# Side-chain swaps in a minibinder against a TlpA family reductase

A tryptophan, lying just ahead of a Cys-Ala-Pro-Cys motif, was the most distinctive residue of the site examined on the target, a TlpA family protein disulfide reductase from Cytophagales. The binder was a helical miniprotein of 63 residues. All structures and binding effects described here were inferred by computation, and none was measured.

Target sequence: MMRNLVFLLLFGLFSYSANAQVTVVKWSELEAYLAEDSDKVRVVNFWATWCAPCVKELPYFQAAHEKWGSQDIEVVLVSLDDVEIVEKRVAPFVDRKGLTAKVFLLDETDYNMFIPKVDDRWSGAIPMTLILDGNSDKRIFLEKELTQEELFTQIENIID

Starting binder sequence: DEEELIEILAGATEEQAEEVARYFRERVSLDTFYSIMEELARRGRMSSSALMLFHRVYRRIRR

The predicted pose of the binder on its target:
């Protein structure tokens, strides 16, 4: 009887520890993640804490995650912030903004290497959004700040 | 002085990016550099593309 109560308490404590995490990756790891077969459309956004238009649109990506993320899409937020400030600035930022979508920090400083590998149309400017259909070779590339309406229209068109 | 550093970064040209980044690397931590970039963004004093340039150069020379 007492052992079962201790088990329930410990299980509850573990539940409270699972929060907004920033997964630090190298390009090879991010590339492998995005190349995995998926039934879901991937909505990938590149951002940084110092990028004002990026920060303005993050709630729209979070709203898309809440609306479609259980079944139709996977929202993937990729920070270009420096890895040295992940714990001091990026992780607290993600937590404060209530971002529960997947968050990576891309720990790469060779921009000439990874930018064209992400998409050869990309100048490296942020915000930038890719929408990837795992069931086709469809690839939507948006190197601009989006409104929620623009983002949602793009998602609706591709999942129909 | 943070305000002085803000004005130095805001006034820098692309051609001056490496010189300015070295000036900052010698005088401020990465955390302070981020505070200045965020403040410039908040004030609308620098575009995201300009901030990206200085961020890239600063990180390159810190290595």

In the starting model, binder helices 3 and 4 met the target around its Trp50. The neighboring target surface included the acidic Asp81, Asp82 and Glu84, the basic Lys88 and Arg89, and the largely nonpolar Tyr111 and Ile126. Every swap was made in the binder, and each mutant was compared with the baseline, meaning the best design up to that point.

## 1. L51T

L51T was predicted to disfavor complex formation and was not kept. Leu51, on binder helix 4, rested against target Trp50. Threonine still reached the ring, but binder His55 lost its own contact with it. A shorter, more polar side chain probably covered the indole less well, and threonine is also less suited to a helix.

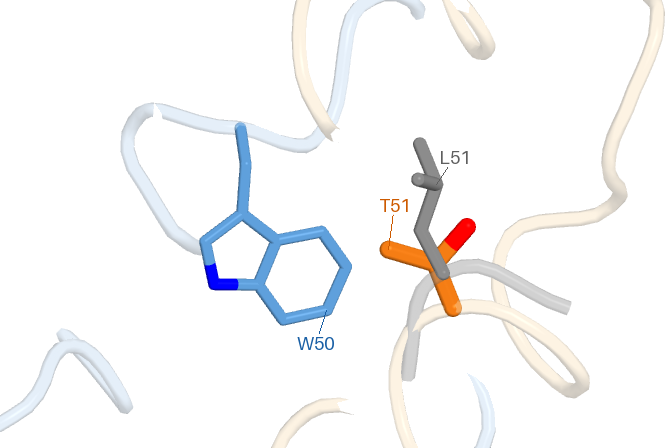
The L51T swap beside target Trp50, with the old side chain in gray, the new one in orange and the target in blue. Throughout, dashed lines are the polar contacts of just the one model drawn; the description keeps to bonds found in a majority of the models.

## 2. S35D

Were the binder to take on S35D, the expected result would be weaker binding. Ser35, on binder helix 3, formed a hydrogen bond with target Arg89, and aspartate turned this into a salt bridge. That apparently favorable pairing did not explain the decline. The starting design remained the baseline.

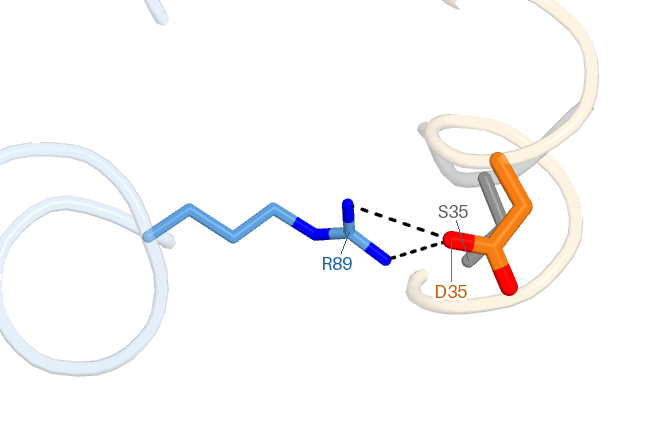
The S35D swap beside target Arg89.

## 3. E38L

Judged against the baseline, the E38L mutant's predicted hold on the target was far looser. Glu38, on binder helix 3, lay against target Trp50 while forming a salt bridge with target Arg89. With leucine there, the binder could not be placed reliably, and the swap was dropped. Leucine offers nonpolar surface but no charge, so the missing carboxylate was a plausible cause.

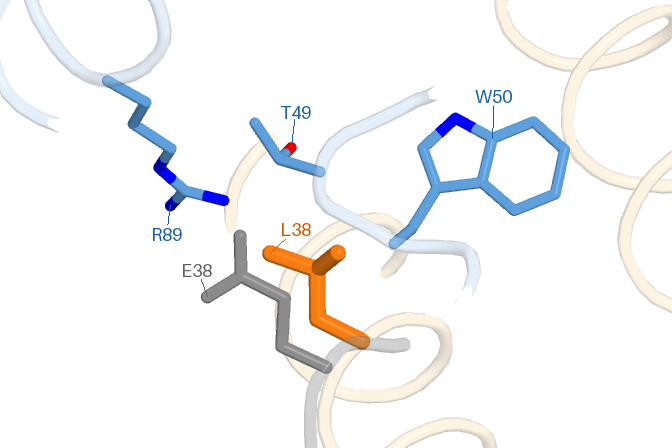
The E38L swap with target Thr49, Trp50 and Arg89.

## 4. H55Y

Introduced into this binder, H55Y was a large improvement for predicted binding. His55, on binder helix 4, had touched target Trp50 and Asp81. Tyrosine stayed against Trp50 and formed hydrogen bonds with the target backbone at Leu80 and Asp82. Elsewhere, binder Ala41 came into contact with Trp50, while binder Tyr34 no longer rested against Asp82.

The longer side chain probably delivered its hydroxyl to backbone groups beyond the reach of histidine, while keeping an aromatic ring beside the indole. This mutant became the baseline.

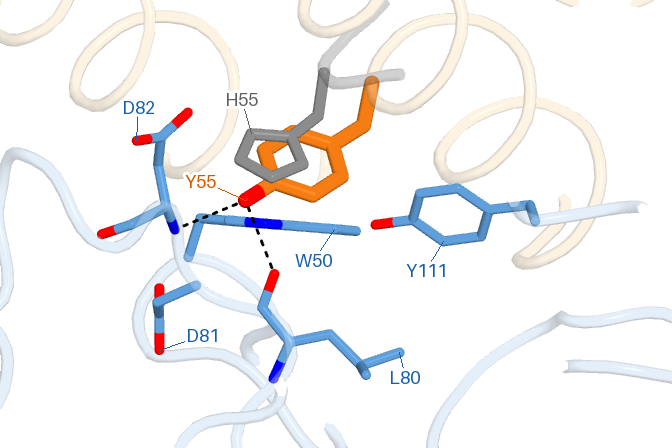
The H55Y swap with target Trp50, Leu80, Asp81, Asp82 and Tyr111.

## 5. D31E and S49G

If D31E and S49G were made together, binding would be expected to stay about the same. Asp31, on binder helix 3, formed salt bridges with target Lys88 and Arg89 and a backbone hydrogen bond to Arg89, whereas glutamate only grazed both residues. Ser49, on binder helix 4, brushed target Ser123 and Ala125, and glycine brushed just Ala125. Either the salt bridges contributed little or the swaps offset each other. The pair was not adopted.

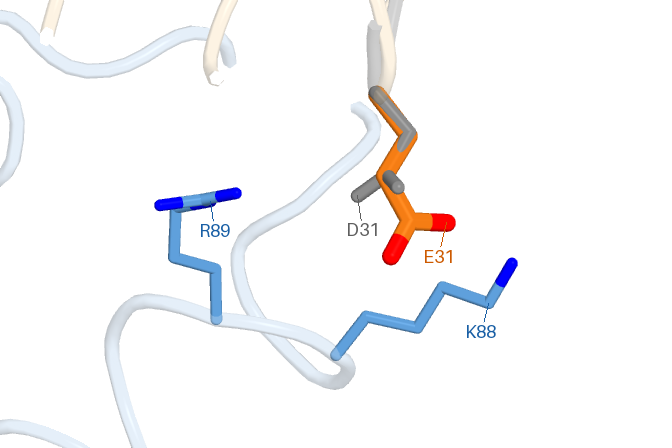
The D31E swap with target Lys88 and Arg89.

## 6. Y55R and R56E

Against the target, the mutant carrying Y55R and R56E was predicted to perform far worse than the baseline. It gave no dependable model of the complex and was discarded. Arginine replaced the binder tyrosine that linked target Trp50 to the Leu80 and Asp82 backbone, and glutamate reversed the charge of binder Arg56, which had leaned on target Tyr111. Losing the ring or adding an acid near an acidic surface could each have been costly, but their effects were not separated.

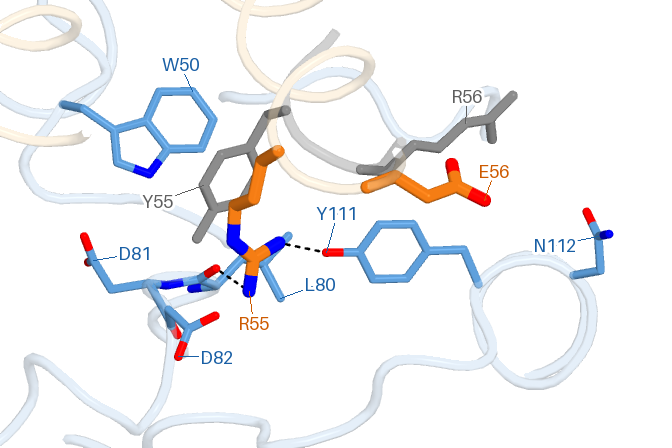
The Y55R and R56E swaps with target Trp50, Leu80, Asp81, Asp82, Tyr111 and Asn112.

## 7. M52D

M52D was computed to disfavor complex formation strongly. Met52, on binder helix 4, nestled among target Trp50, Tyr111 and Ile126, and the aspartate mutant had no reliable bound arrangement. Flexible, nonpolar methionine suits such surroundings, whereas a short carboxylate would presumably have to shed water without gaining a countercharge. Methionine was retained.

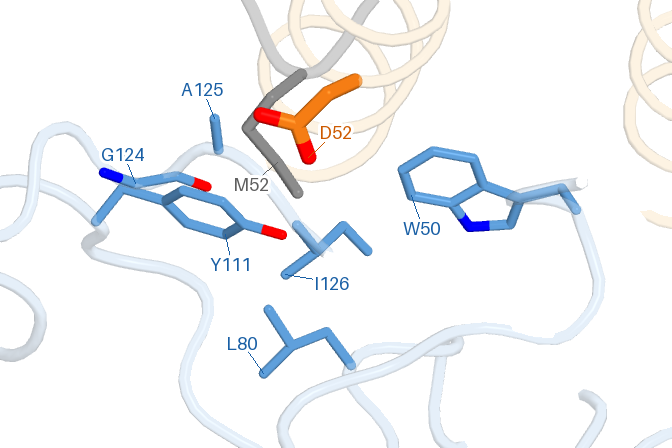
The M52D swap among target Trp50, Leu80, Tyr111, Gly124, Ala125 and Ile126.

## 8. I6V and S35D

Were the binder to take on I6V and S35D, the predicted result would be essentially no change in binding. Position 6, on binder helix 1, had no lasting contact with the target in either form. Binder Asp35 again formed a salt bridge with target Arg89, and binder Asp31 gained packing against target Lys88.

S35D alone had been unfavorable, but both the baseline and the accompanying swap now differed, so the milder outcome could not be assigned to either. Neither swap was kept.

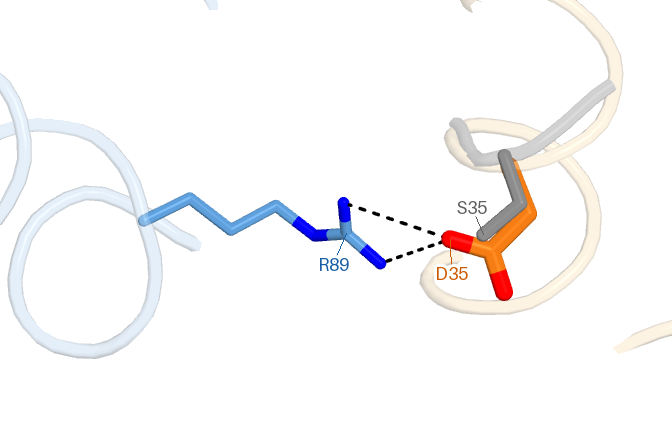
The S35D swap next to target Arg89.

## 9. A41S and S49G

Judged against the baseline, the mutant with A41S and S49G had a firmer predicted hold on the target. On binder helix 3, Ser41 preserved alanine's contact with target Trp50 and added a hydrogen bond to the backbone of target Ala52. Binder Gly49 only skimmed target Ala125, where serine had skimmed both it and Ser123.

The new hydrogen bond was a plausible source of the gain, since S49G had brought no benefit alongside D31E. However, A41S was never tested alone, so the credit belonged to the pair. Both swaps entered the baseline.

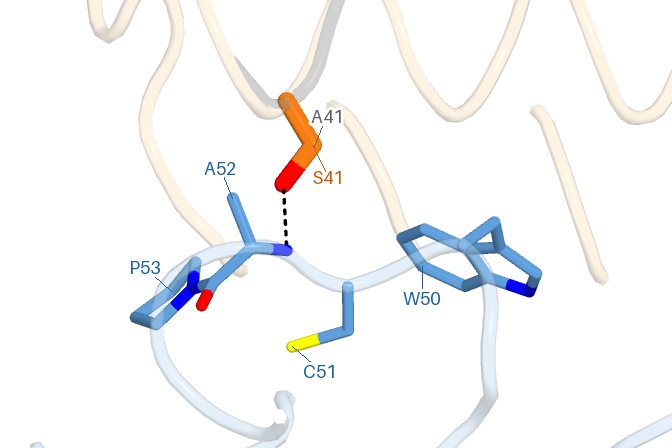
The A41S swap with target Trp50, Cys51, Ala52 and Pro53.

## 10. L30Y

Introduced into this binder, L30Y was a major setback for modelled binding. Leu30, on binder helix 3, fitted against target Asp82, Glu84 and Ile85, and tyrosine lost the Glu84 contact. Binder Tyr34 gave up its packing and hydrogen bond with target Asp81 and bonded to target Thr49 instead, while binder Asp31 lost its backbone hydrogen bond to target Arg89. The bulkier ring may have disturbed the seating of this part of the helix. Leucine was retained.

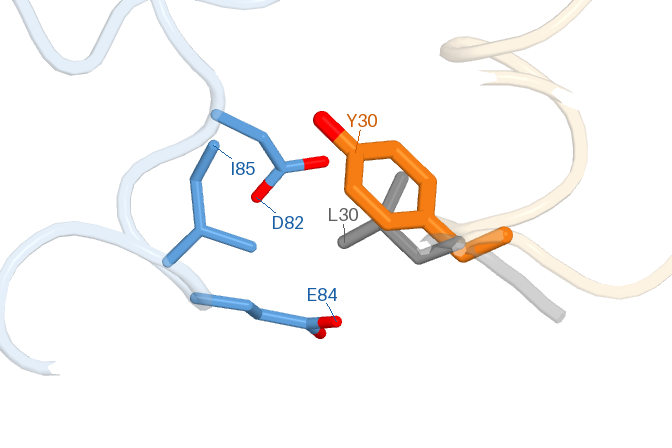
The L30Y swap with target Asp82, Glu84 and Ile85.

## 11. D31E

If D31E were made alone, predicted binding would be largely untouched. The longer acid did not sustain aspartate's links to target Lys88 and Arg89. Binder Leu30 also lost contact with target Asp82, as did binder Tyr34 with target Asp81. These interactions therefore appeared dispensable, perhaps because water competes well for surface polar groups. The result also suggested that losing the Asp81 contacts was not enough to explain the L30Y outcome. The baseline was unchanged.

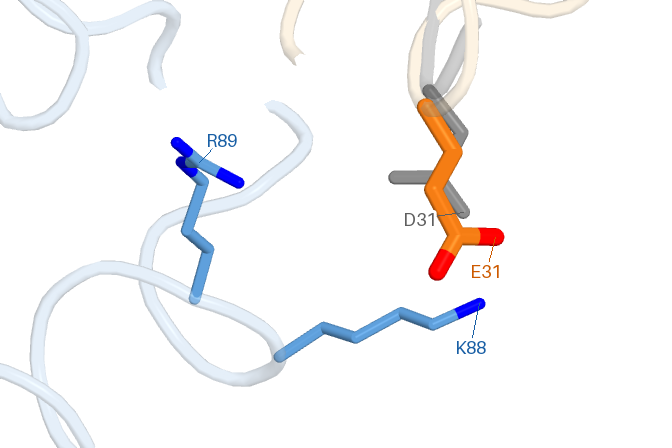
The D31E swap beside target Lys88 and Arg89.

## 12. R42M

Against the target, the R42M mutant was computed to perform on par with the baseline. Arg42, on binder helix 3, made only glancing contact with target Ala52, and methionine settled against it more fully. An alanine offers little surface to bury, which may be why the closer fit brought no clear benefit. The swap was not carried forward.

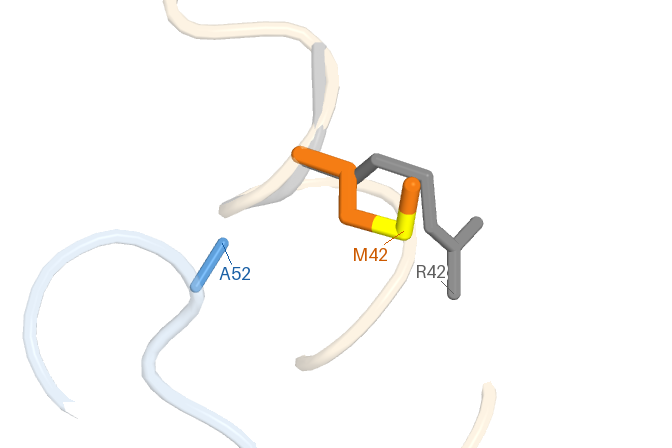
The R42M swap beside target Ala52.

## 13. D31E and S48G

D31E with S48G was predicted to leave complex formation about as it was. Binder Glu31 again failed to hold target Lys88 and Arg89. On binder helix 4, Ser48 had formed a hydrogen bond with the backbone of target Ile126, whereas glycine merely brushed target Ala125. Since D31E alone was neutral, this hydrogen bond also seemed to matter little. Neither swap was adopted.

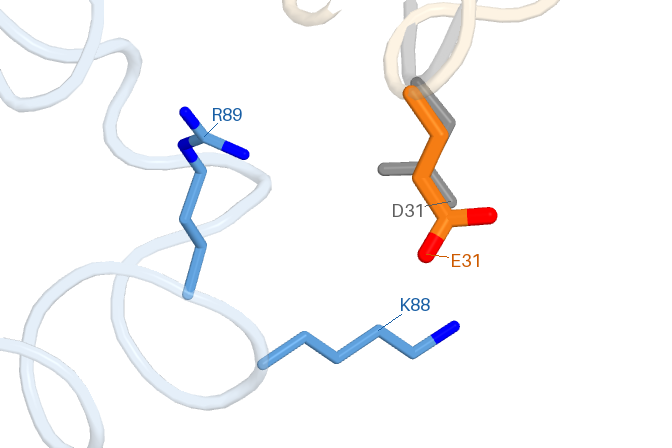
The D31E swap near target Lys88 and Arg89.

## 14. Y55Q and R59M

Were the binder to take on Y55Q and R59M, the expected result would be a large loss of binding. Binder Gln55 kept tyrosine's hydrogen bonds to the target backbone, touched target Trp50, Asp81 and Asp82, and added a hydrogen bond to Trp50. Arg59, on binder helix 4, had lain against target Asp82 and Thr109, with a salt bridge to Asp82 and hydrogen bonds to target Tyr111 and the Leu80 backbone. Methionine offered only packing against target Asp82 and Glu84.

Binder Ser48 and Met52 gained contacts, but binder Leu30 lost its hold on target Asp82, Glu84 and Ile85. Preserving the hydrogen bonds at position 55 was thus insufficient in this pair. The aromatic ring may have mattered, although neither swap was isolated. The mutant was discarded.

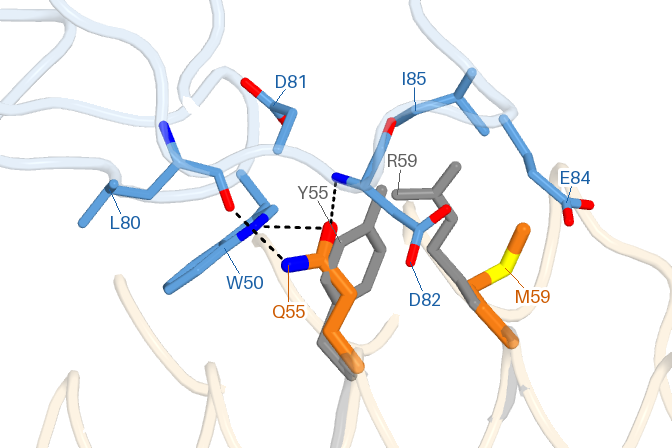
The Y55Q and R59M swaps, with the old binder laid onto the new pose, near target Trp50, Leu80, Asp81, Asp82, Glu84 and Ile85.

## 15. L51A

Judged against the baseline, the L51A mutant's modelled hold on the target was looser. Alanine still touched target Trp50, as threonine had. Because alanine is nonpolar and favors helices, the common explanation for both declines was more likely reduced side-chain bulk against the indole. Binder Leu51 stayed in place.

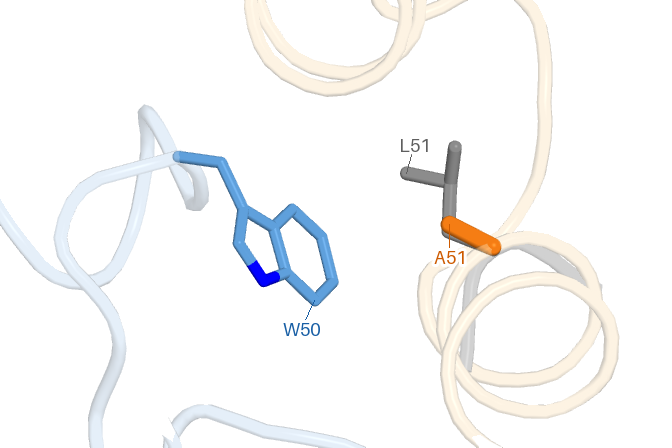
The L51A swap beside target Trp50.

## 16. L51Y and R59Y

Introduced together, L51Y and R59Y were a severe setback for predicted binding. Binder Tyr51 did not maintain leucine's contact with target Trp50, and binder Tyr59 rested on target Asp82 without arginine's polar links. The binder shifted on the target, bringing its Met46 against Trp50. Its Leu30 left target Glu84 and Ile85, and its Asp31 lost the backbone hydrogen bond to target Arg89. One or both rings may have been too large for the original fit. Neither was kept.

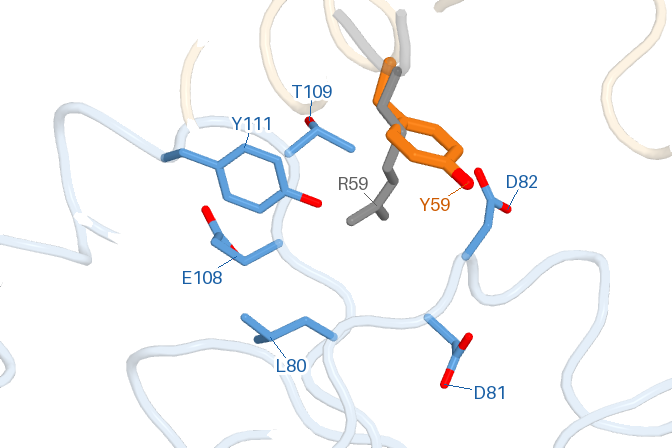
The R59Y swap with target Leu80, Asp81, Asp82, Glu108, Thr109 and Tyr111.

## 17. R59L

If R59L were made, binding would be expected to remain much the same. Leucine kept contact with target Asp82 but gave up the salt bridge, the hydrogen bonds and the contact with target Thr109. The elaborate network of binder Arg59 was therefore apparently replaceable. This pointed toward Y55Q and L51Y as the costlier swaps in mutants 14 and 16, though methionine and tyrosine at position 59 need not behave like leucine. The baseline kept arginine.

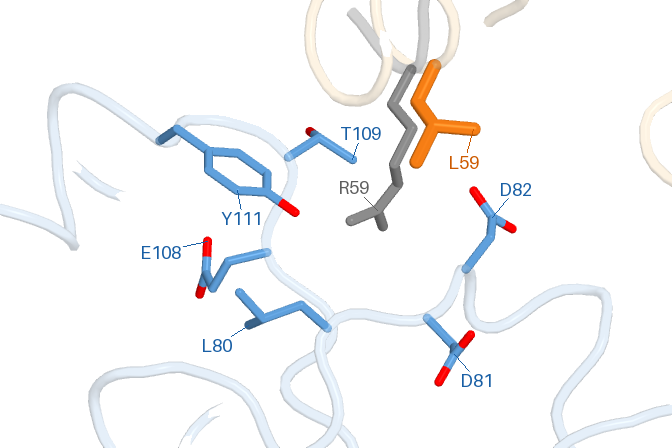
The R59L swap with target Leu80, Asp81, Asp82, Glu108, Thr109 and Tyr111.

## 18. S35A

Against the target, the S35A mutant was predicted to perform level with the baseline. In this background binder Ser35 scarcely reached target Arg89, and alanine made no persistent contact. Binder Asp31 also lost its salt bridge and backbone hydrogen bond to Arg89, again without evident cost. The swap was not adopted.

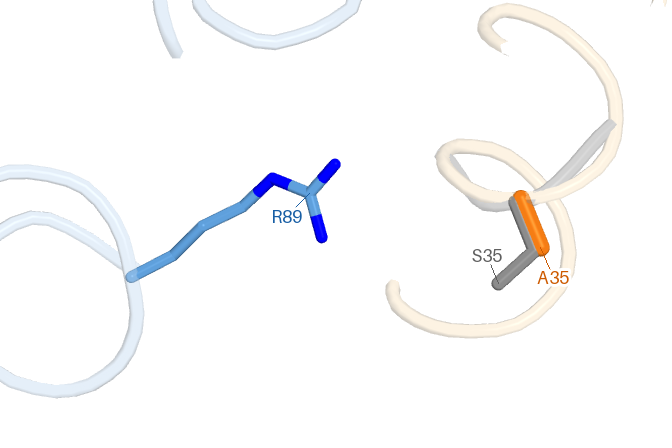
The S35A swap beside target Arg89.

## 19. E2F and Q16T

E2F with Q16T was computed to leave complex formation essentially unaffected. These positions, on binder helices 1 and 2 respectively, did not engage the target consistently before or after. Binder Arg56 gained a hydrogen bond to target Asn112, while binder Asp31 lost its salt bridge to target Lys88 and binder Tyr34 its hydrogen bond to target Asp81. Such remote changes may have reflected small variations in the modelled fit. The baseline was retained.

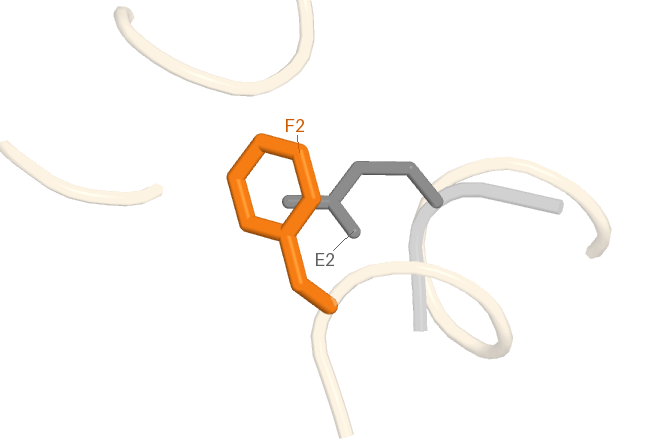
The E2F swap, with the old binder laid onto the new pose and no target residue near enough to be drawn.

## The resulting design

The best design was mutant 9, which carried A41S, S49G and H55Y. Its predicted binding was far better than that of the starting binder, and its interface was modelled with confidence.

Final binder sequence: DEEELIEILAGATEEQAEEVARYFRERVSLDTFYSIMEELSRRGRMSSGALMLFYRVYRRIRR

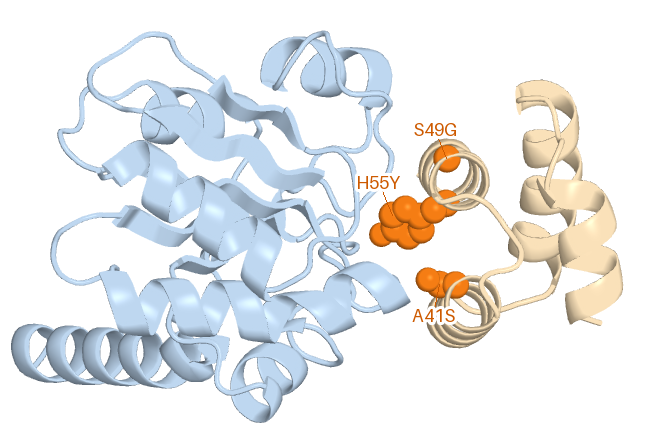
The whole final complex, with the target in pale blue, the binder in pale orange and the side chains that differ from the start as orange spheres.

## What the target wants from a binder

The predictions favored a close enclosure of target Trp50 by binder helices 3 and 4. Tyrosine at binder position 55 gave the clearest gain, combining a ring against the indole with hydrogen bonds to the target backbone at Leu80 and Asp82. Also favored were a nonpolar methionine at 52, leucines at 51 and 30, and a glutamate at 38 that reached both target Trp50 and Arg89. Serine at 41, bonded to the target Ala52 backbone, was favored together with glycine at 49. Binder Tyr34 and Met37 completed the enclosure but were never varied.

The predictions argued against an acid at binder position 52, leucine in place of the acid at 38, smaller residues at 51 and a bulky ring at 30. Paired swaps that removed Tyr55 or put tyrosines at 51 and 59 also fared badly, and aspartate at 35 was neutral at best. By contrast, the salt bridges of binder Asp31 and Arg59 and the hydrogen bond of binder Ser48 could be given up with little computed cost. Overall, the models favored side chains of suitable size and polarity around the target tryptophan over additional charge pairs farther from it.